Biochemist: The target is a DUF4440 domain-containing protein from Pseudomonas.

Its sequence: MSMQMKARIRELEARLHQREVQLDESILRALLAEGFVEFGASGQVWTKTDVITGLQNEAFVARTIHDFELRELAADIVLATYRCGSSSADGVVSFSLRSSIWRKHLDDWQMVFHQGTKIPSLL

The starting nanobody, numbered sequentially along the chain: QVQLQESGGGLVQPGGSLRLSCAASGSSFRSYRMGWYRQPPGKQREWVATINTGGSTNYADSVKGRFAISRDNAKNTVYLQMNDLKPEDTAVYYCNAATPFDDSWGQGTQVTVSS

The two are predicted to dock like this:
């Protein structure tokens, strides 16, 4: 796995957490595949439209990426995994495990699938 | 973070109607998928209805045609209109507010359908 590809996919993951990207529907539609589905950390299923609409109405939550790993599953298909920290305005921090499948379409990568799993308070 | 408070539960005869309300306080009500769930006596909590941020709705088969979920973003409130109530609708009804990352639950309101 090239270190350049790992850095590229990590950058794309981080872009989805930027407020300027979350408010730009055209960027979101370019980053998410047409059949995109998310299994949310809350246990619900979210489509591409659900995610775009929600992010445009959501109050911003700062998120951080930790322990990022990338695995090539097939040509032009990669699995990203990481631990995500989320900080609310009152300083409460929560953590989740995340996985994403990205597929290269032409010269651009799109997220096909995302899943979050809540981590209970540190044991 | 959103806080949720249900109201409108009570005792009703079969065939009757109730309207549940869920008032949300806190930020960003518009960004939540709102939902109603219920827990019948001795059973696990089960999904009843959801309404997405854009207003589209989905219902469990057991309530289609009898229940209607709606939201009022100006009042930060979601409603469940329950018509043609049956004894099997007896449950504690919970309001849920969700994003892909997290959710919040109300304390619940009791609905009892009995003659």
């Amino acid at each position: 796995m090239s270190m350049q590809m790992k850095a590229r996919i990590r950058e794309l993951e981080a872009r989805l957490h930027q407020r300027e990207v979350q408010l730009d529907e055209s960027i979101l539609r370019a980053l998410l595949a047409e059949g995109f589905v998310e299994f949310g950390a809350s246990g619900q299923v979210w489509t591409k439209t659900d995610v775009i609409t929600g992010l445009q109405n959501e109050a911003f939550v700062a998120r951080t990426i930790h322990d990022f790993e990338l695995r090539e599953l097939a040509a032009d298909i990669v699995l990203a995994t990481y631990r995500c920290g989320s900080s609310s305005a009152d300083g409460v921090v929560s953590f989740s495990l995340r996985s994403s499948i990205w597929r290269k379409h032409l010269d651009d990568w799109q997220m096909v699938f995302h899943q979050g799993t809540k981590i209970p308070s540190l044991l | 973070q959103v806080q949720l408070q249900e109201s409108g539960g009570g005792l009703v005869q079969p065939g009757g109607s109730l309207r549940l309300s869920c008032a949300a306080s806190g930020s960003s009500f518009r960004s939540y998928r709102m939902g109603w769930y219920r827990q019948p006596p001795g059973k696990q909590r089960e999904w009843v209805a959801t309404i997405n941020t854009g207003g589209s709705t989905n219902y469990a088969d057991s309530v289609k045609g009898r229940f209607a979920i709606s939201r009022d973003n100006a009042k930060n409130t979601v409603y469940l209109q329950m018509n043609d109530l049956k004894p099997e609708d007896t449950a504690v009804y919970y309001c849920n507010a969700a994003t892909p990352f997290d959710d919040s639950w109300g304390q619940g309101t009791q609905v009892t359908v009995s003659s």

Structural biologist: All structures and binding outcomes here are computed predictions, not measurements.

Biochemist: What does changing the binder's Arg30 to Ile, Thr99 to Ile and Phe101 to Tyr do to the interaction?

Structural biologist: It greatly loosens the predicted interaction. In the parent, the best design so far, CDR3's Thr99 hydrogen-bonds through its backbone to target Ser42, and Phe101 rests against target Arg63 and Arg98. Arg30, in CDR1, only grazes target Asn57. The variant cannot be placed reliably, so its contacts are unknown.

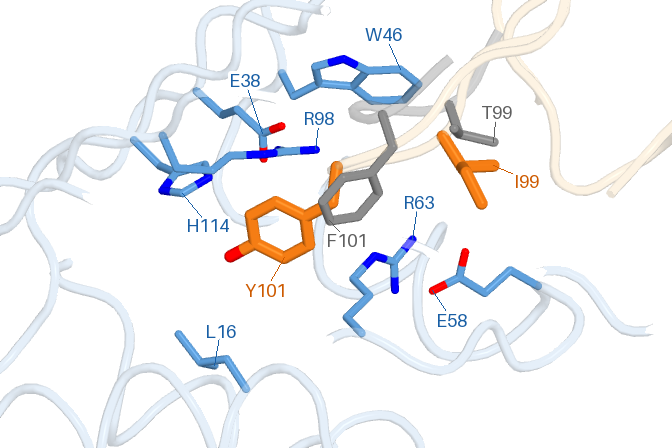
Phe101 to Tyr and Thr99 to Ile, old side chains gray and new orange, with target residues including Arg63 and Arg98 in blue. In every panel, a dashed line is a polar contact in that particular model; only those that persist from model to model count as bonds in the text.

Biochemist: Take Arg30 to Leu, Arg33 to Thr and Asp102 to Ile: better binder, worse or equivalent?

Structural biologist: A far worse predicted binder, with no dependable pose. CDR1's Arg33 ordinarily hydrogen-bonds to the target's Gln44 and Val45 backbone, lies against its Trp46 and pairs with its Asp50. Binder Asp102 pairs with target Lys118. Removing both salt bridges plausibly contributes.

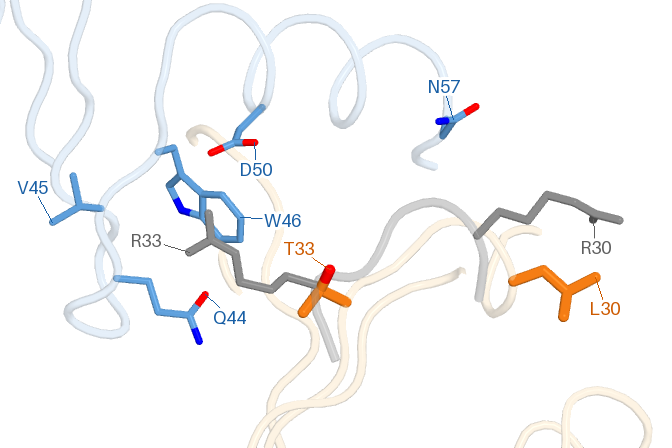
Arg33 to Thr and Arg30 to Leu, with target Trp46, Asp50 and Asn57.

Biochemist: What is the net effect of Ser28 to His, Asn52 to Trp and Asp102 to Asn?

Structural biologist: A large loss in predicted binding, leaving the placement uncertain. Neutral asparagine cannot keep the salt bridge to target Lys118. The other replacements put rings where the parent just brushes target Asn57, Ala59 and Asp50, so crowding is also possible.

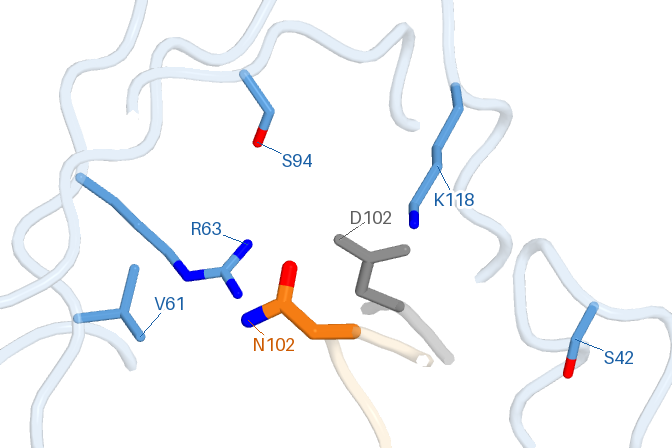
Asp102 to Asn, with target Ser42 and Lys118.

Biochemist: Does Ser31 to Ala reduce the binder's hold?

Structural biologist: No, the predicted hold becomes firmer, and this variant becomes the parent. With or without its hydroxyl, this CDR1 residue sits against target Asn57 and Glu58, so the contacts don't explain the gain.

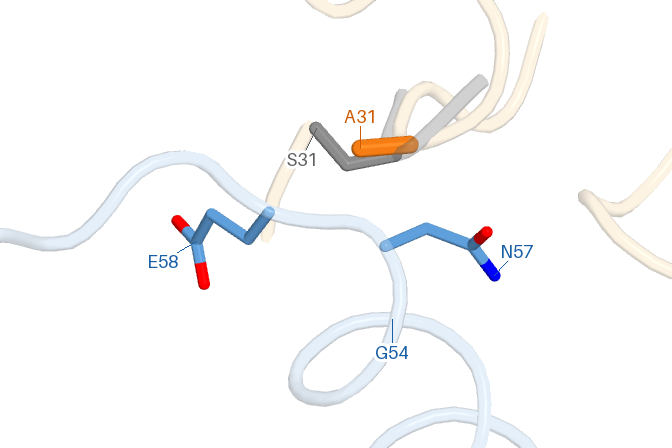
Ser31 to Ala, with target Asn57 and Glu58.

Biochemist: Weaker or stronger with Arg33 to Glu, Thr53 to Val and Asp102 to Gly?

Structural biologist: Much weaker, as modelled, with no settled pose. Glutamate puts a negative charge where arginine pairs with target Asp50, suggesting repulsion, and glycine removes the partner of target Lys118. The binder's Thr53 has little contact to lose.

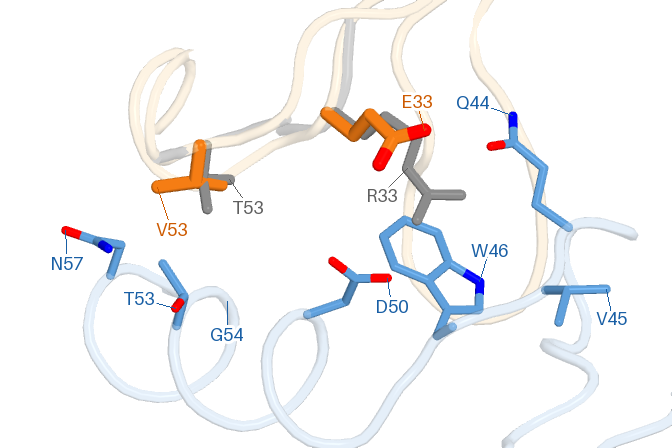
Arg33 to Glu and Thr53 to Val, overlaid on the parent's pose, with target Asp50 and Gly54.

Biochemist: What do Arg30 to His, Asn96 to Gly and Asp102 to Tyr do?

Structural biologist: They sharply loosen the computed interaction, and no clear pose emerges. CDR3 gives up the amide that hydrogen-bonds to target Gln44 and the charge that pairs with target Lys118. Either could matter.

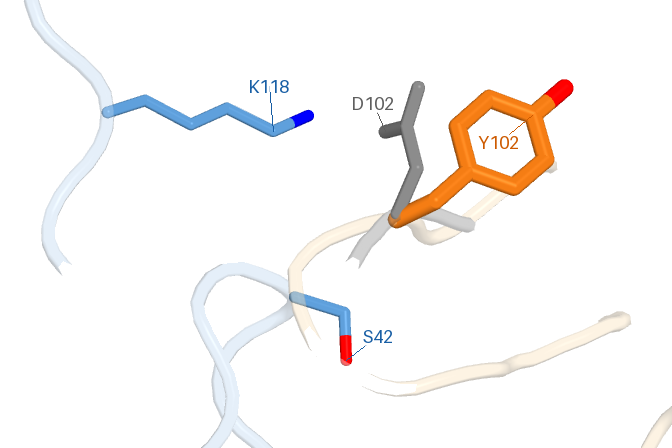
Asp102 to Tyr, overlaid on the parent's pose, with target Ser42 and Lys118.

Biochemist: How does Thr99 to Phe rate on its own?

Structural biologist: As a far worse predicted binder, without a reliable placement. Threonine's hydrogen bond to target Ser42 uses backbone atoms that phenylalanine also has, so the ring may instead disturb how CDR3 sits.

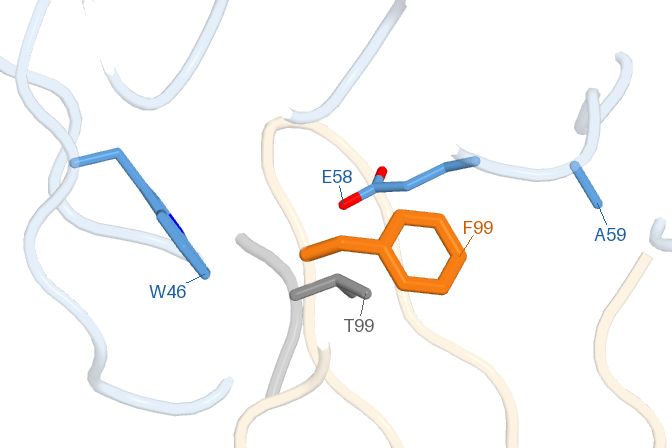
Thr99 to Phe, with target Trp46 and Glu58.

Biochemist: And the net effect of Thr99 to Ile alone?

Structural biologist: A large predicted loss, again with no trustworthy pose. Isoleucine branches like threonine but is larger and lacks the hydroxyl. Size or polarity may therefore matter in presenting the backbone to target Ser42.

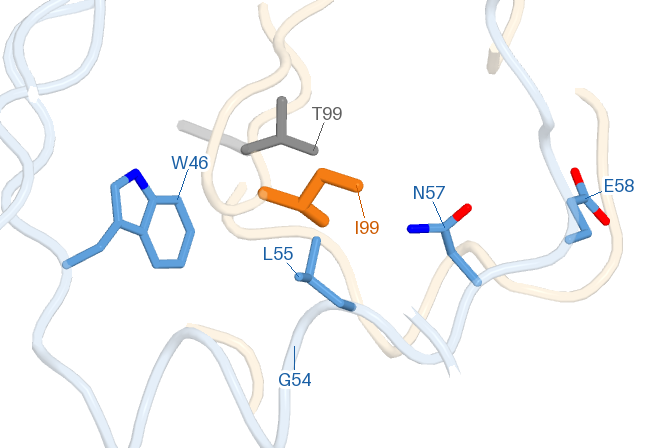
Thr99 to Ile, with target Trp46, Leu55 and Glu58.

Biochemist: Do Ala31 to Ser, Asn96 to Tyr and Pro100 to Met reduce the hold?

Structural biologist: Yes, the modelled hold falls steeply, and the pose is unresolved. The parent's Pro100 leans on target Trp46 and makes backbone hydrogen bonds with target Ala41 and Ser42. Losing its rigid ring may unsettle CDR3, although Asn96's bond to target Gln44 is also at stake.

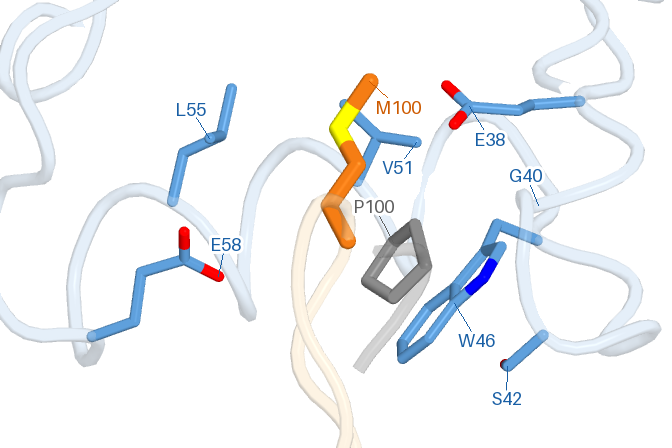
Pro100 to Met, with target Ser42 and Trp46.

Biochemist: Weaker or stronger with Arg33 to Met, Phe101 to Asp and Asp103 to Glu?

Structural biologist: Stronger in the prediction, and all three carry forward. Asp101 replaces aromatic packing with salt bridges to target Arg63 and Arg98, despite the like charge of target Glu38 nearby. Met33 gives up arginine's polar bonds but lies against target Gln44 and Trp46, while Glu103 keeps the contact with target Ser42.

Elsewhere, CDR1 gains contacts with target Gly54 and Asn57, while binder Asn96 and Thr99 lose their hydrogen bonds and Ala98 eases off target Trp46. Pairing with the arginines is a plausible benefit, but no replacement is isolated.

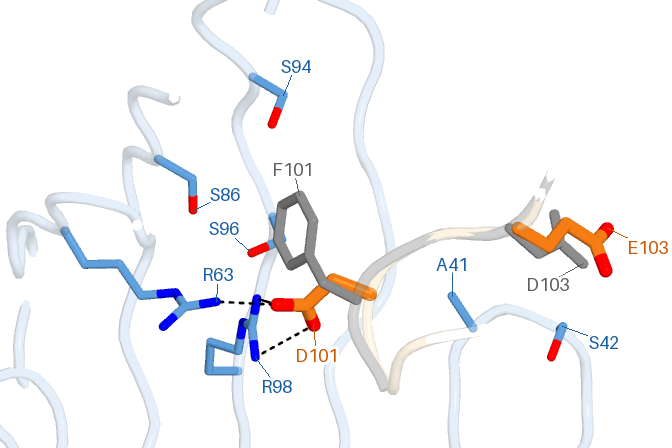
Phe101 to Asp and Asp103 to Glu, with target Ser42, Arg63 and Arg98.

Biochemist: What happens to the interaction with Ser28 to Thr, Ala98 to Pro and Asp101 to Ala?

Structural biologist: It is predicted to loosen greatly, with no convincing pose. Alanine cannot pair with target Arg63 and Arg98, and an added proline might distort CDR3 near target Trp46.

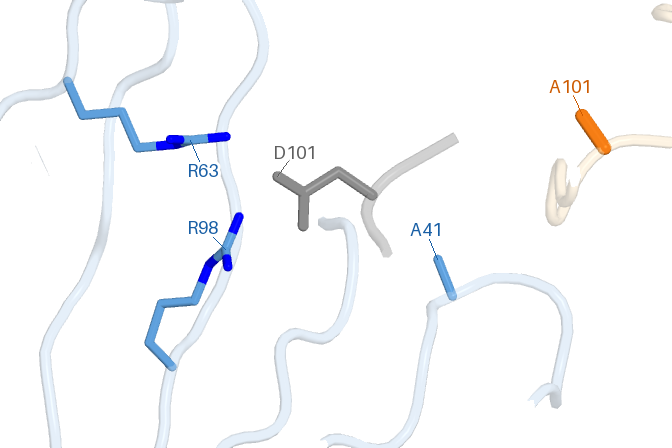
Asp101 to Ala, overlaid on the parent's pose, with target Arg63 and Arg98.

Biochemist: Evaluate Ser28 to Glu, Thr99 to Ser and Asp101 to Asn.

Structural biologist: A far worse predicted binder, in a shifted pose. Ser99 and Asn101 hydrogen-bond to target Glu58, and Asn101 also to target Arg63. These apparently don't make up for Asp101's salt bridges and Ser28's hydrogen bonds to the target backbone.

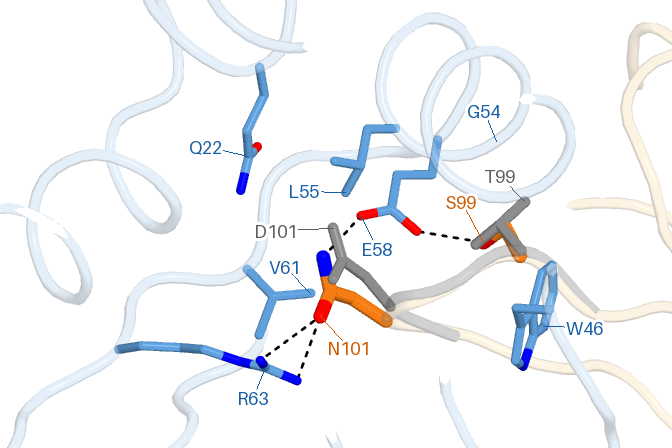
Asp101 to Asn and Thr99 to Ser, the parent overlaid on the variant's pose, with target Glu58 and Arg63.

Biochemist: What is the net effect of Arg30 to Pro, Thr99 to Lys and Glu103 to Ile?

Structural biologist: A large computed loss. Yet Lys99 gains a salt bridge to target Glu58, and Pro30 and Ile103 still meet target Asn57 and Ser42, respectively. Binder Ser28 loses its bond to target Asn57, but the contacts hardly explain such a drop.

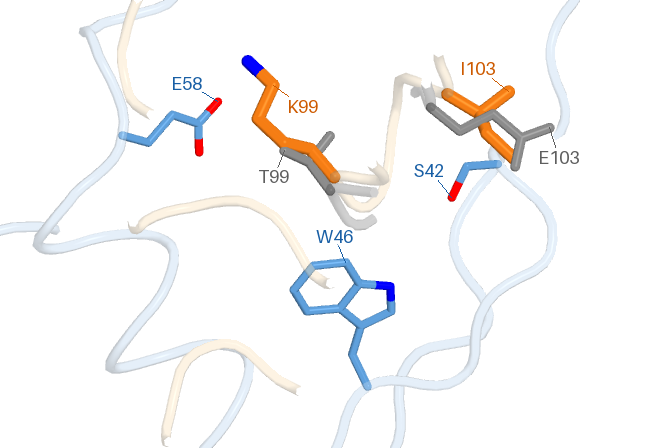
Thr99 to Lys and Glu103 to Ile, with target Ser42 and Glu58.

Biochemist: Is the hold reduced by Ser28 to Ala, Thr99 to Arg and Pro100 to Ala?

Structural biologist: Yes, the predicted hold drops severely, and the binder has no clear placement. The alanines remove a hydroxyl that bonds to the target backbone and a ring that fits against target Glu38 and Trp46. Arginine adds bulk at a seemingly sensitive position.

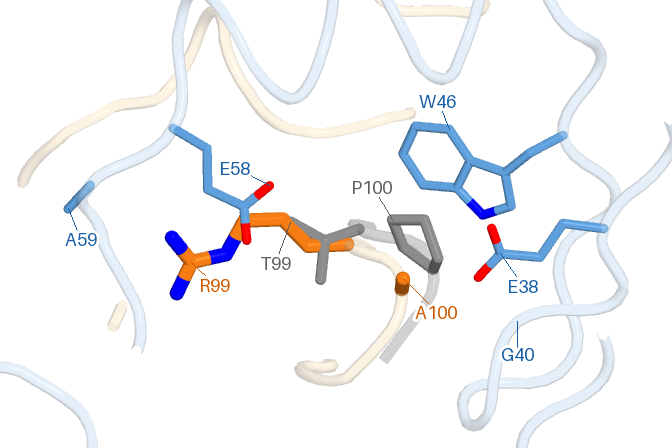
Pro100 to Ala and Thr99 to Arg, with target Glu38 and Trp46.

Biochemist: Weaker or stronger with Arg30 to Thr, Thr99 to Met and Asp101 to Met?

Structural biologist: Much weaker, as computed, with the pose in doubt. Met101 offers no charge to target Arg63 and Arg98, a likely cost, and binder Arg30's packing against target Asn57 may go too.

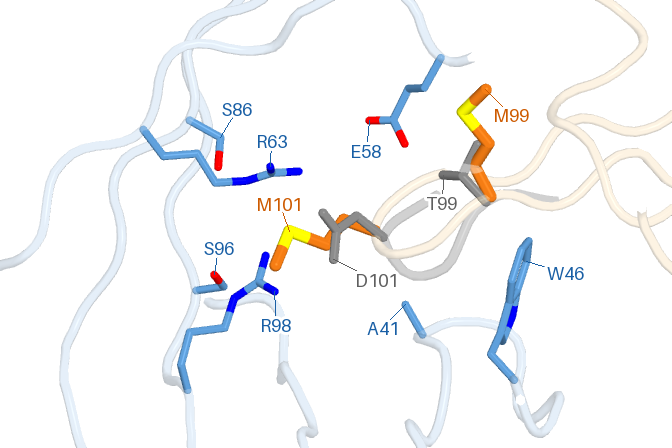
Asp101 to Met and Thr99 to Met, overlaid on the parent's pose, with target Trp46, Arg63 and Arg98.

Biochemist: What do Ala31 to Gly, Pro100 to Phe and Asp102 to Glu do?

Structural biologist: They loosen the modelled interaction. Phe100 keeps the backbone bond to target Ala41 and packs more widely, reaching target Val51 and Leu55. But Gly31 only skims the surface, and the longer Glu102 loses the salt bridge to target Lys118 despite keeping its charge. Those losses may outweigh the added packing.

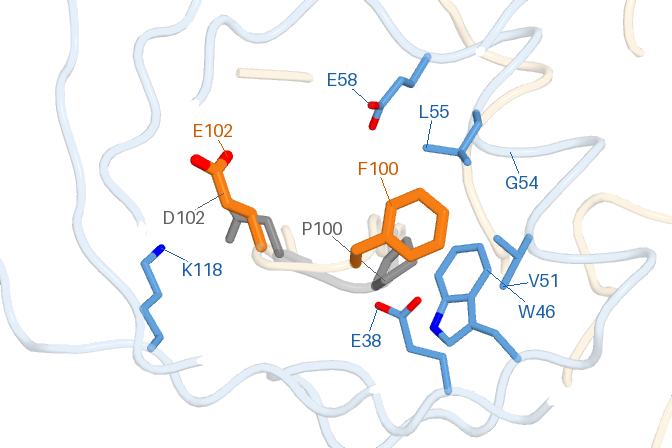
Pro100 to Phe and Asp102 to Glu, with target Trp46, Leu55 and Lys118.

Biochemist: Better, worse or equivalent with Ala31 to Thr, Met33 to Ile and Asp101 to Tyr?

Structural biologist: Far worse by prediction, with no credible pose. Tyrosine forfeits the charge pairing with the target arginines, and the branched CDR1 side chains may fit poorly against target Asn57 and Trp46.

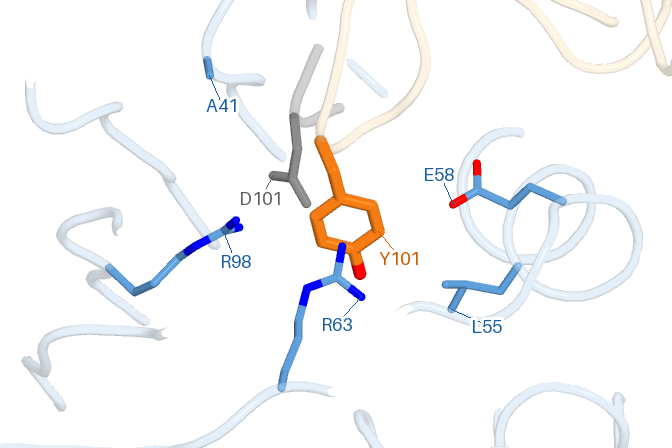
Asp101 to Tyr, with target Arg63 and Arg98.

Biochemist: What is the net effect of Ser28 to Glu alone?

Structural biologist: A predicted loss. Serine hydrogen-bonds to the backbone of target Asn57 and Ala59, whereas glutamate merely rests against Asn57. That suggests serine's short reach and hydroxyl suit this spot.

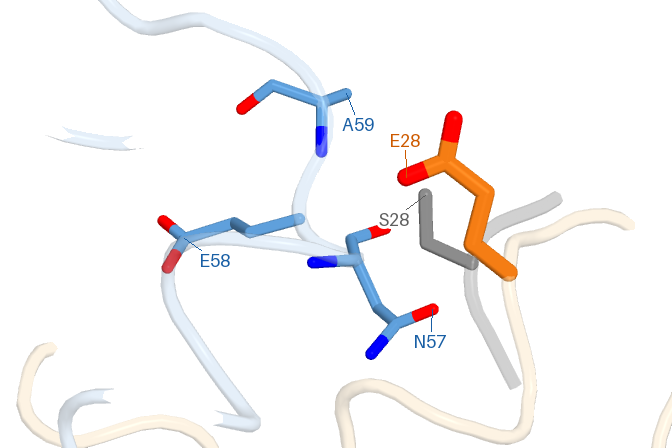
Ser28 to Glu, with target Asn57 and Ala59.

Biochemist: Do Ala31 to Ser, Asn52 to Ser and Gly54 to Ala reduce the binder's hold?

Structural biologist: No, the predicted hold becomes firmer, and all three are kept. In CDR2, the smaller Ser52 preserves the hydrogen bond to target Asp50, and Ala54 lightly meets that helix. Between them, binder Thr53 gains a bond to the target's Asp50 backbone and packing against target Gly54. Ser31 keeps alanine's contacts, and the earlier single replacement favors alanine, so I infer that the CDR2 pair helps.

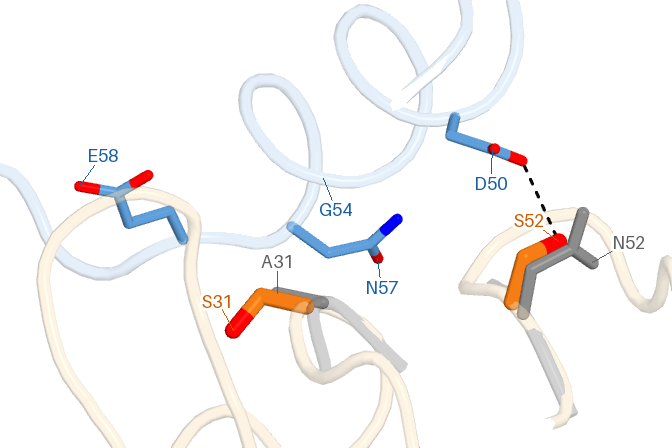
Ala31 to Ser and Asn52 to Ser, with target Asp50, Asn57 and Glu58.

Biochemist: Which design is best overall?

Structural biologist: That variant, which has a confidently modelled interface and is predicted to bind far better than the start: QVQLQESGGGLVQPGGSLRLSCAASGSSFRSYMMGWYRQPPGKQREWVATISTAGSTNYADSVKGRFAISRDNAKNTVYLQMNDLKPEDTAVYYCNAATPDDESWGQGTQVTVSS

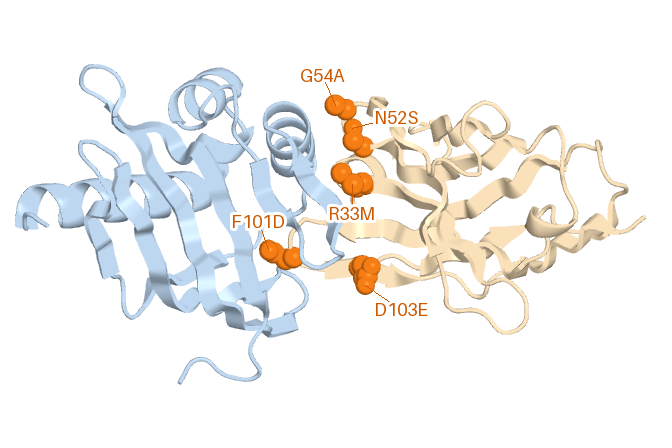
The final complex, target pale blue and binder pale orange, with side chains that differ from the start as orange spheres.

Biochemist: What does this target want from a binder?

Structural biologist: The predictions favor an acidic CDR3, with Asp101 facing target Arg63 and Arg98, and Asp102 facing target Lys118. They favor nonpolar packing from Met33 and Pro100 against target Trp46. Small hydroxyl side chains supply hydrogen bonds: Ser28 to the target's Ala59 backbone, and the binder's Ser52 and Thr53 to target Asp50.

Single replacements argue against phenylalanine or isoleucine at binder position 99 and glutamate at 28. The predictions also disfavor replacing the binder's Pro100, Asp101 or Asp102, though that evidence comes entirely from combined replacements.